# Substitutions in a minibinder against a Trichinella DUF7041 protein

A tryptophan in a loop, just ahead of a helix rich in alanine and leucine, marked the binding site on this target, a DUF7041 domain-containing protein from Trichinella. A structure prediction model produced every structure and outcome described here, and none was measured.

Target sequence, possibly a single domain: METVAISVKLPPFWPHSPRLWFAQAEAQFALRHVSASLTKYYYVIASLPDSVAPDVDDLLEPAGDAPYETLKRRLLERYGESDDDRFNALMNSTRAGDTKPSQLLREMR

Starting binder, 80 residues: SMEDKFEELIELAKQLGDKESVKKTRLAKKLYYKLVDEFNYLVDAGDADDELKKNLQLGKDLISDVFDELREEFKAALAN

In silico complex, binder last:
């Protein structure tokens, strides 16, 4: 079966902007009708650079009903900003701030 | 514009009667603007270096490539 979409071409994972990476990946998955968790999981595994493999060593064999969601959560946990940090930055950006959000976040902590 | 591409692809899918592709294209539109929102978040947080800008452009280009392929597939299907 040729359901592995030829047009889903993921770039190597971006450890410094993982949320951005997943946003583009999930847009491609949607357009090519890739919805199965296991299929998405293998796409992500294939995209991981060698430097990231140690952080997911225990996830290199898929397990459970939702291997993609588990892998995504791990990568965001290890490489993503905390939800509190993200919320604070969003609140500051809605004020059309002339102050850098990361500097404001530091001062609030 | 990507808005024009989304609307064109939705219209082609409607002409084919492909309701699933209409739904998936609308989902992809939502995810595309989530990509833009994530970039703006990183800019506002002071994390928008040259690598990030290249990654955003690469992500947009990859999504646009999928659009171009789907547009040709849908047009070919309509011609038959």
């Amino acid at each position: 079966m040729e359901t592995v979409a030829i047009s889903v071409k993921l770039p190597p994972f971006w450890p410094h902007s993982p949320r951005l990476w997943f946003a583009q990946a999930e847009a491609q998955f949607a357009l090519r009708h890739v919805s199965a968790s296991l299929t998405k999981y293998y796409y992500v595994i294939a995209s991981l650079p060698d430097s990231v493999a140690p952080d997911v060593d225990d996830l290199l064999e898929p397990a459970g009903d939702a291997p993609y969601e588990t892998l995504k959560r791990r990568l965001l946990e290890r490489y993503g900003e905390s939800d509190d940090d993200r919320f604070n930055a969003l609140m500051n950006s809605t004020r059309a701030g002339d102050t850098k959000p990361s500097q404001l976040l530091r001062e609030m902590r | 514009s990507m808005e024009d591409k989304f609307e064109e692809l939705i219209e082609l899918a409607k002409q084919l009667g492909d309701k699933e592709s209409v739904k998936k294209t609308r989902l992809a539109k939502k995810l595309y603007y989530k990509l833009v929102d994530e970039f703006n978040y990183l800019v506002d947080a002071g994390d928008a270096d040259d690598e990030l800008k290249k990654n955003l452009q690469l992500g947009k280009d990859l999504i646009s490539d999928v659009f171009d392929e789907l547009r040709e597939e849908f047009k070919a299907a309509l011609a038959n």

The binder met the target through its second and third helices. Each design was compared with the reference, meaning the best design so far, initially the starting binder.

## G59L

There was reason to expect that G59L made binding far weaker. Binder G59, in helix 3, lay just within reach of target W14 and Q24, and with leucine there the binder could not be placed reliably. Glycine has no side chain, so it probably allowed a close approach that leucine obstructed.

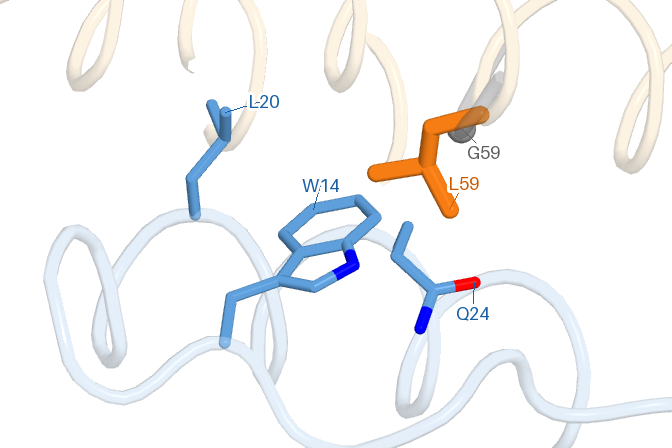
G59L laid onto the reference pose, with the old residue gray, the new one orange and target W14, L20 and Q24 blue. These views use one predicted model apiece and draw its polar contacts as dashes; only those that persist from model to model count as bonds in the text.

## D44K

In the D44K variant, the binder's predicted hold was essentially unchanged. The helix 2 aspartate had grazed target S93, and lysine grazed target A96 instead, while binder F67 lost its packing against target L31. Reversing the charge at this peripheral position brought no evident benefit.

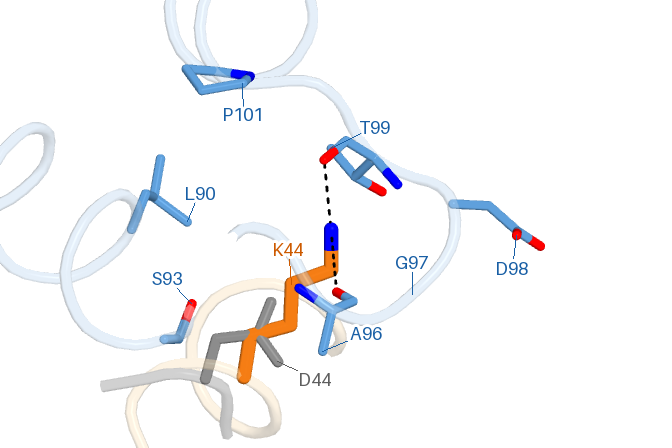
D44K with target S93, A96 and D98.

## E38W

Against the reference, E38W lost on predicted affinity. Binder E38, in helix 2, had rested against target R19 and L20 and formed a salt bridge with target R86. Tryptophan lay against target L20, F87 and L90, but the binder shifted, and its Y41 lost a hydrogen bond to target E81 and packing against R86. The new hydrophobic contacts apparently did not repay those losses.

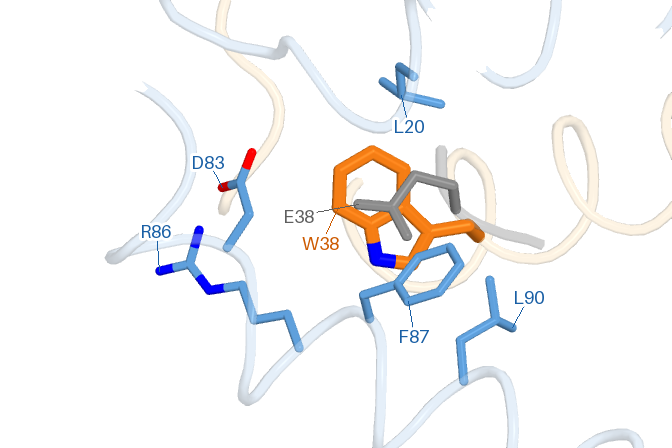
E38W with target L20, R86, F87 and L90, the old binder laid onto the new pose.

## K24R

K24R was expected to make binding neither stronger nor weaker. Both side chains leaned on target H33 from helix 2, suggesting that either long, positively charged residue could supply this contact.

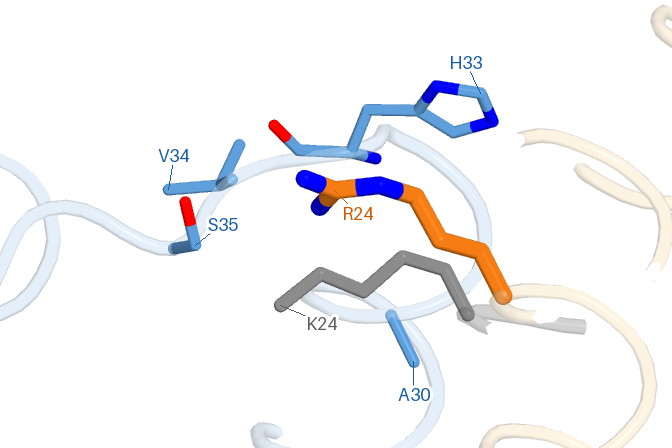
K24R with target A30, H33 and S35.

## E38V

With E38V, the binder's modelled hold was far weaker. Glutamate had reached target R19, L20 and R86, whereas the valine design found no dependable binding orientation. Valine is short, uncharged and less suited to helices, and any of these properties could have contributed.

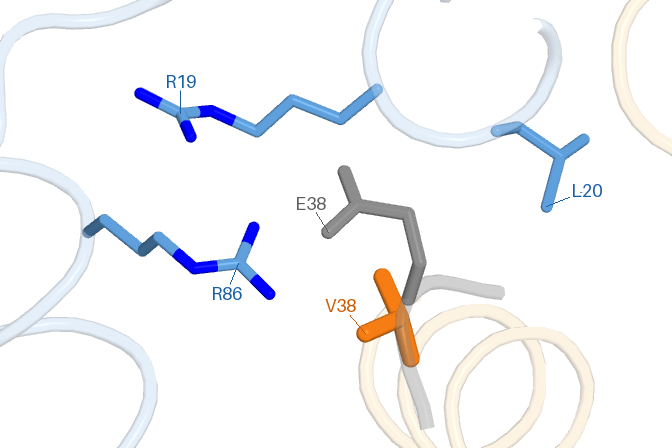
E38V laid onto the reference pose, with target R19, L20 and R86.

## L62A

L62A fell behind the reference in computed affinity. Binder L62, in helix 3, had covered target P11, while alanine only skimmed target K9, Q24 and Q28. Binder L58 also came away from that proline, and binder F67 from target L31. The leucine's bulk probably helped seat the helix as well as making its own contact.

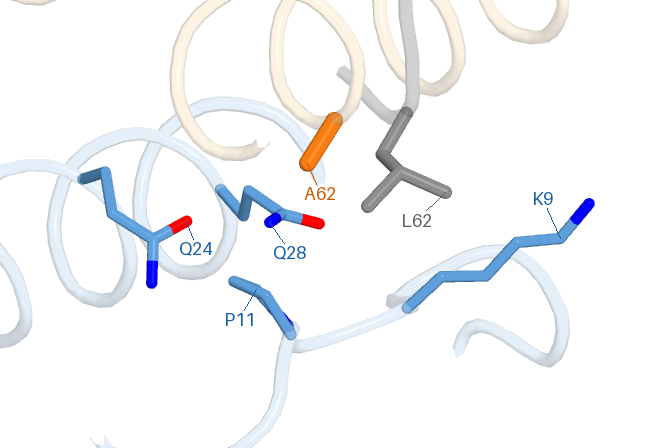
L62A with target K9, P11, Q24 and Q28.

## N55M

There was reason to expect much weaker binding from N55M. Binder N55, in helix 3, had sat against target W14, and methionine left the binder without a reliable placement. Although methionine often pairs well with aromatic rings, this spot seemed to need something shorter or more polar.

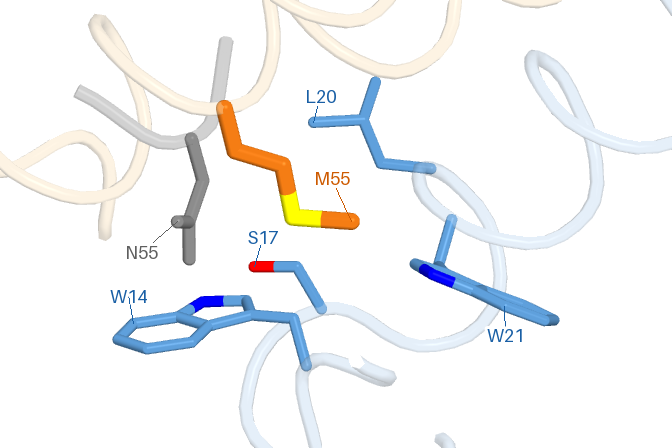
N55M with target W14, S17, L20 and W21.

## D44R

In the D44R variant, the predicted hold was stronger, and this design became the reference. Arginine, like the aspartate before it, only brushed target S93, so the contacts did not explain the gain. Positive charge alone was an unlikely cause, since lysine had made no appreciable difference here.

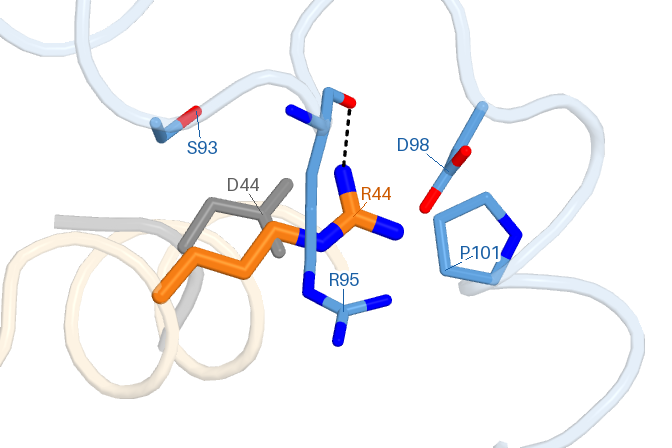
D44R with target S93, R95, D98 and P101.

## L52F

Against the reference, now carrying D44R, L52F lost heavily on predicted affinity. Binder L52, in helix 3, had made glancing contact with target S17 and L20. Phenylalanine pressed against target L20 and binder L58 gained contact with target W14, but binder E38 lost its packing against target R19 and L20. Binder K34 also moved away from the like-charged target K72. The ring may have disturbed the fit around E38, so an added contact need not be a net gain.

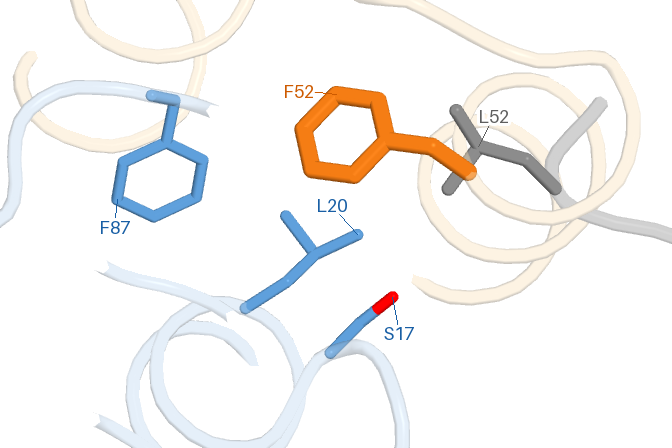
L52F with target S17, L20 and F87.

## E38D

E38D was expected to weaken binding greatly. Aspartate kept the charge but lost the salt bridge to target R86 and the packing against R19 and L20, merely grazing target F87. The binder shifted: its A45 met target L90, its K34 left target K72, and its Y41 lost its E81 hydrogen bond and R86 packing. Taken with tryptophan and valine, this suggested that the position needed glutamate's reach together with its charge.

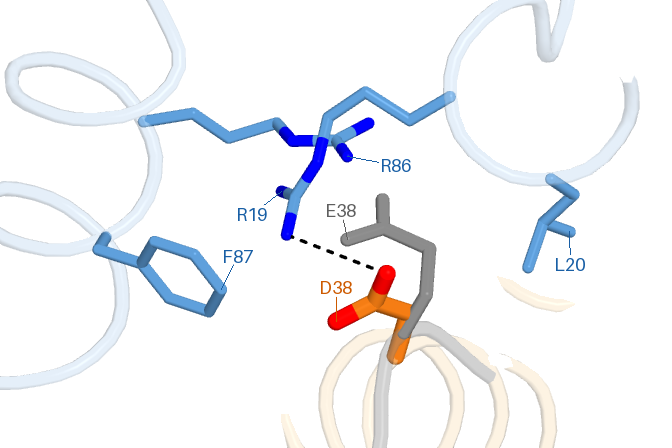
E38D with target R19, L20, R86 and F87.

## L56Y

With L56Y, the binder's computed hold was stronger, and the substitution joined D44R in the reference. In the previous reference, this helix 3 leucine had scarcely reached target L20. Tyrosine settled against it, as did binder L52. The broader side chain probably covered this hydrophobic residue more fully.

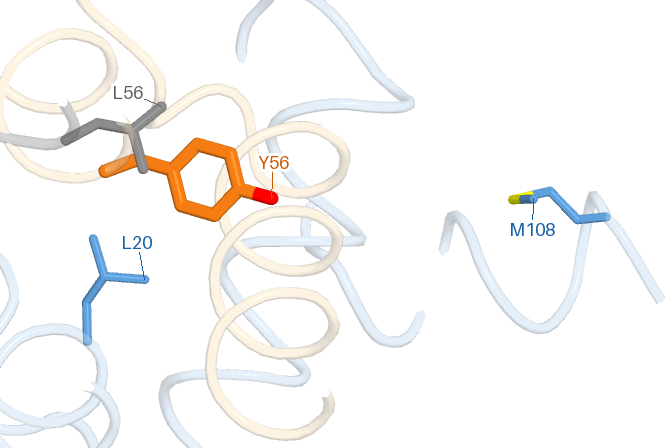
L56Y with target L20 and M108.

## F67L

F67L beat the reference on predicted affinity and was carried forward. By this stage, binder F67 in helix 3 had no consistent target contact, whereas leucine nestled against target L31. Binder A28 also met target A27 and binder N55 gained a hydrogen bond to target W14, although binder L52 lost its packing against target L20. The smaller side chain may have let the helices seat better.

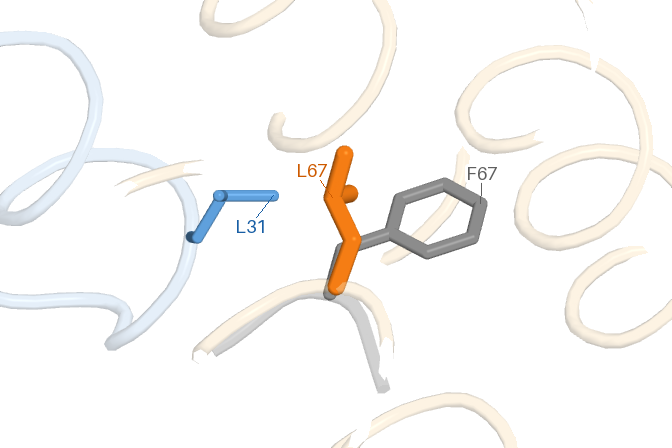
F67L with target L31.

## Y56F

There was reason to expect that Y56F left binding about as strong as before, and tyrosine stayed. Both rings lay against target L20, which suggested that the earlier gain came from the aromatic ring and owed little to the hydroxyl group.

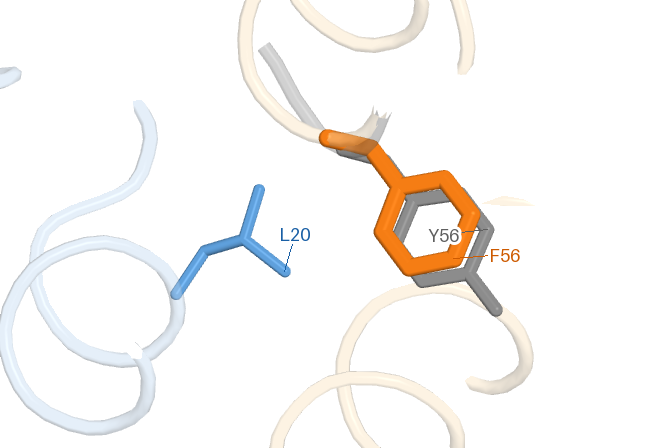
Y56F with target L20.

## D47Q

In the D47Q variant, the modelled hold was about the same, so aspartate was retained. This binder loop residue had placed its negative charge near target E81, and glutamine replaced that pairing with a hydrogen bond. The chemistry looked more favorable, but water may have screened both interactions enough to make the exchange unimportant.

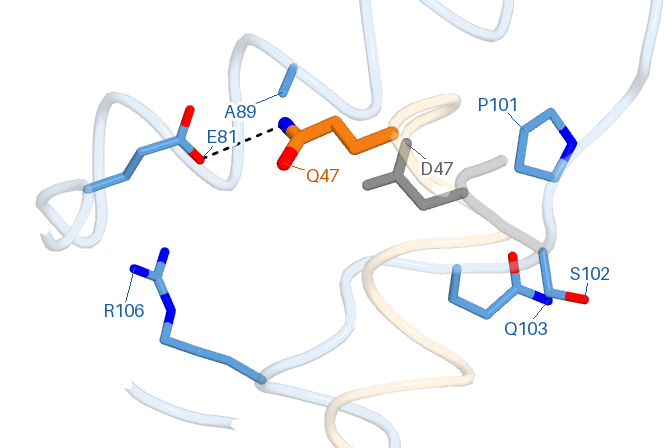
D47Q with target E81, A89 and R106.

## Y41S

Y41S roughly tied with the reference on predicted affinity and was not adopted. From helix 2, tyrosine had hydrogen-bonded to target E81 and the backbone of R86, and lain against target R86 and L90. Serine kept no lasting contact, and binder E38 switched its salt bridge from target R86 to R19. That switch may have compensated, or the tyrosine may have contributed less than its contacts implied.

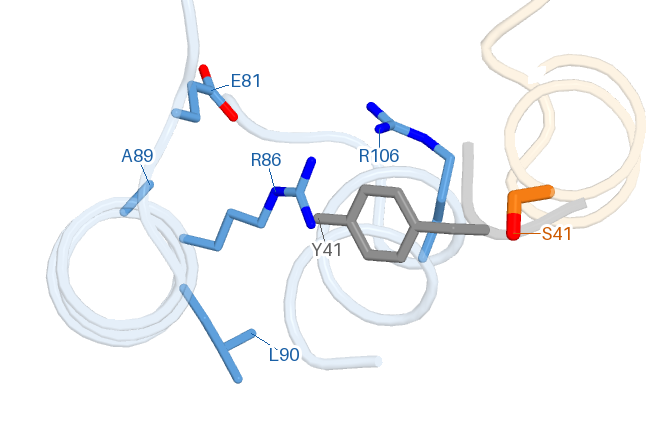
Y41S with target E81, R86 and L90.

## I63L

I63L was expected neither to strengthen nor to weaken binding, and the reference stood. Isoleucine in helix 3 had contacted target Q24 and A27, while leucine contacted target A27 and Q28. This stretch of the target helix seemed to accept either hydrophobic shape.

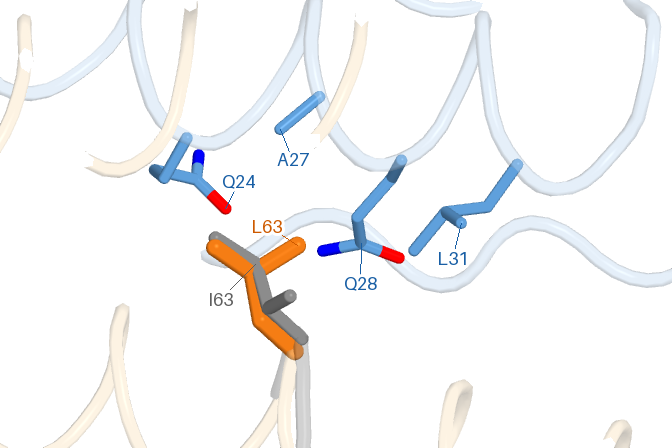
I63L with target Q24, A27, Q28 and L31.

## G59N

With G59N, the binder's predicted hold was far weaker. Where glycine had only skirted target W14 and Q24, asparagine pressed against Q24, and binder N55 lost its hydrogen bond to W14. Polar asparagine and nonpolar leucine had both fared badly, pointing to a lack of room as the likely cause.

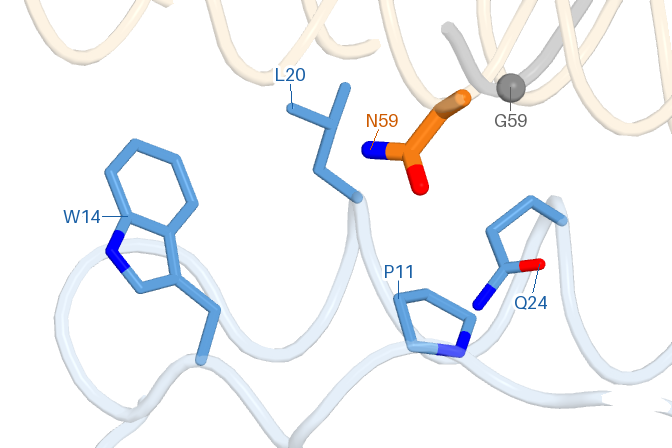
G59N with target P11, W14, L20 and Q24.

## D44R, L56Y and F67L together

The best design overall carried D44R, L56Y and F67L. It was predicted to bind far better than the starting binder, and its interface was modelled with confidence.

Final sequence: SMEDKFEELIELAKQLGDKESVKKTRLAKKLYYKLVDEFNYLVRAGDADDELKKNYQLGKDLISDVLDELREEFKAALAN

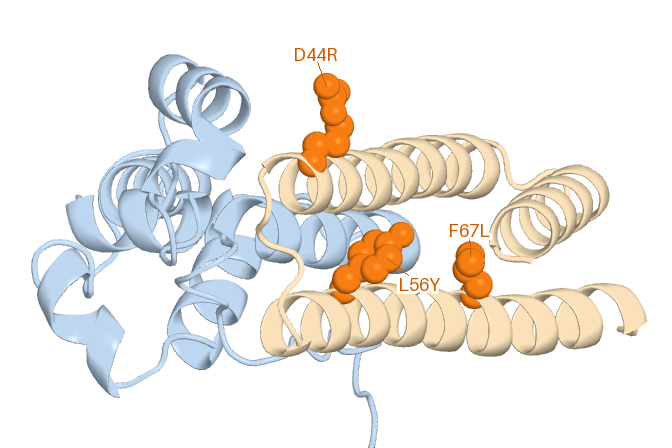
The final complex, with the target pale blue, the binder pale orange and the side chains from D44R, L56Y and F67L as orange spheres.

## What the predictions favored

Around target P11, W14 and Q24, the predictions favored a closely fitted helix 3, with glycine at binder position 59, asparagine at 55 against the tryptophan and leucine at 62 over the proline. Around target L20, they favored an aromatic ring at binder position 56 and glutamate at 38, long enough to pack there and reach a target arginine. Leucine at binder position 67 suited target L31, and arginine was preferred at binder position 44 for reasons the contacts left open.

Binder positions 24, 41, 47 and 63 tolerated the one alternative tried at each. The substitutions to avoid, by these predictions, were added bulk at 59, methionine at 55, phenylalanine at 52, alanine at 62, and tryptophan, valine or even aspartate at 38.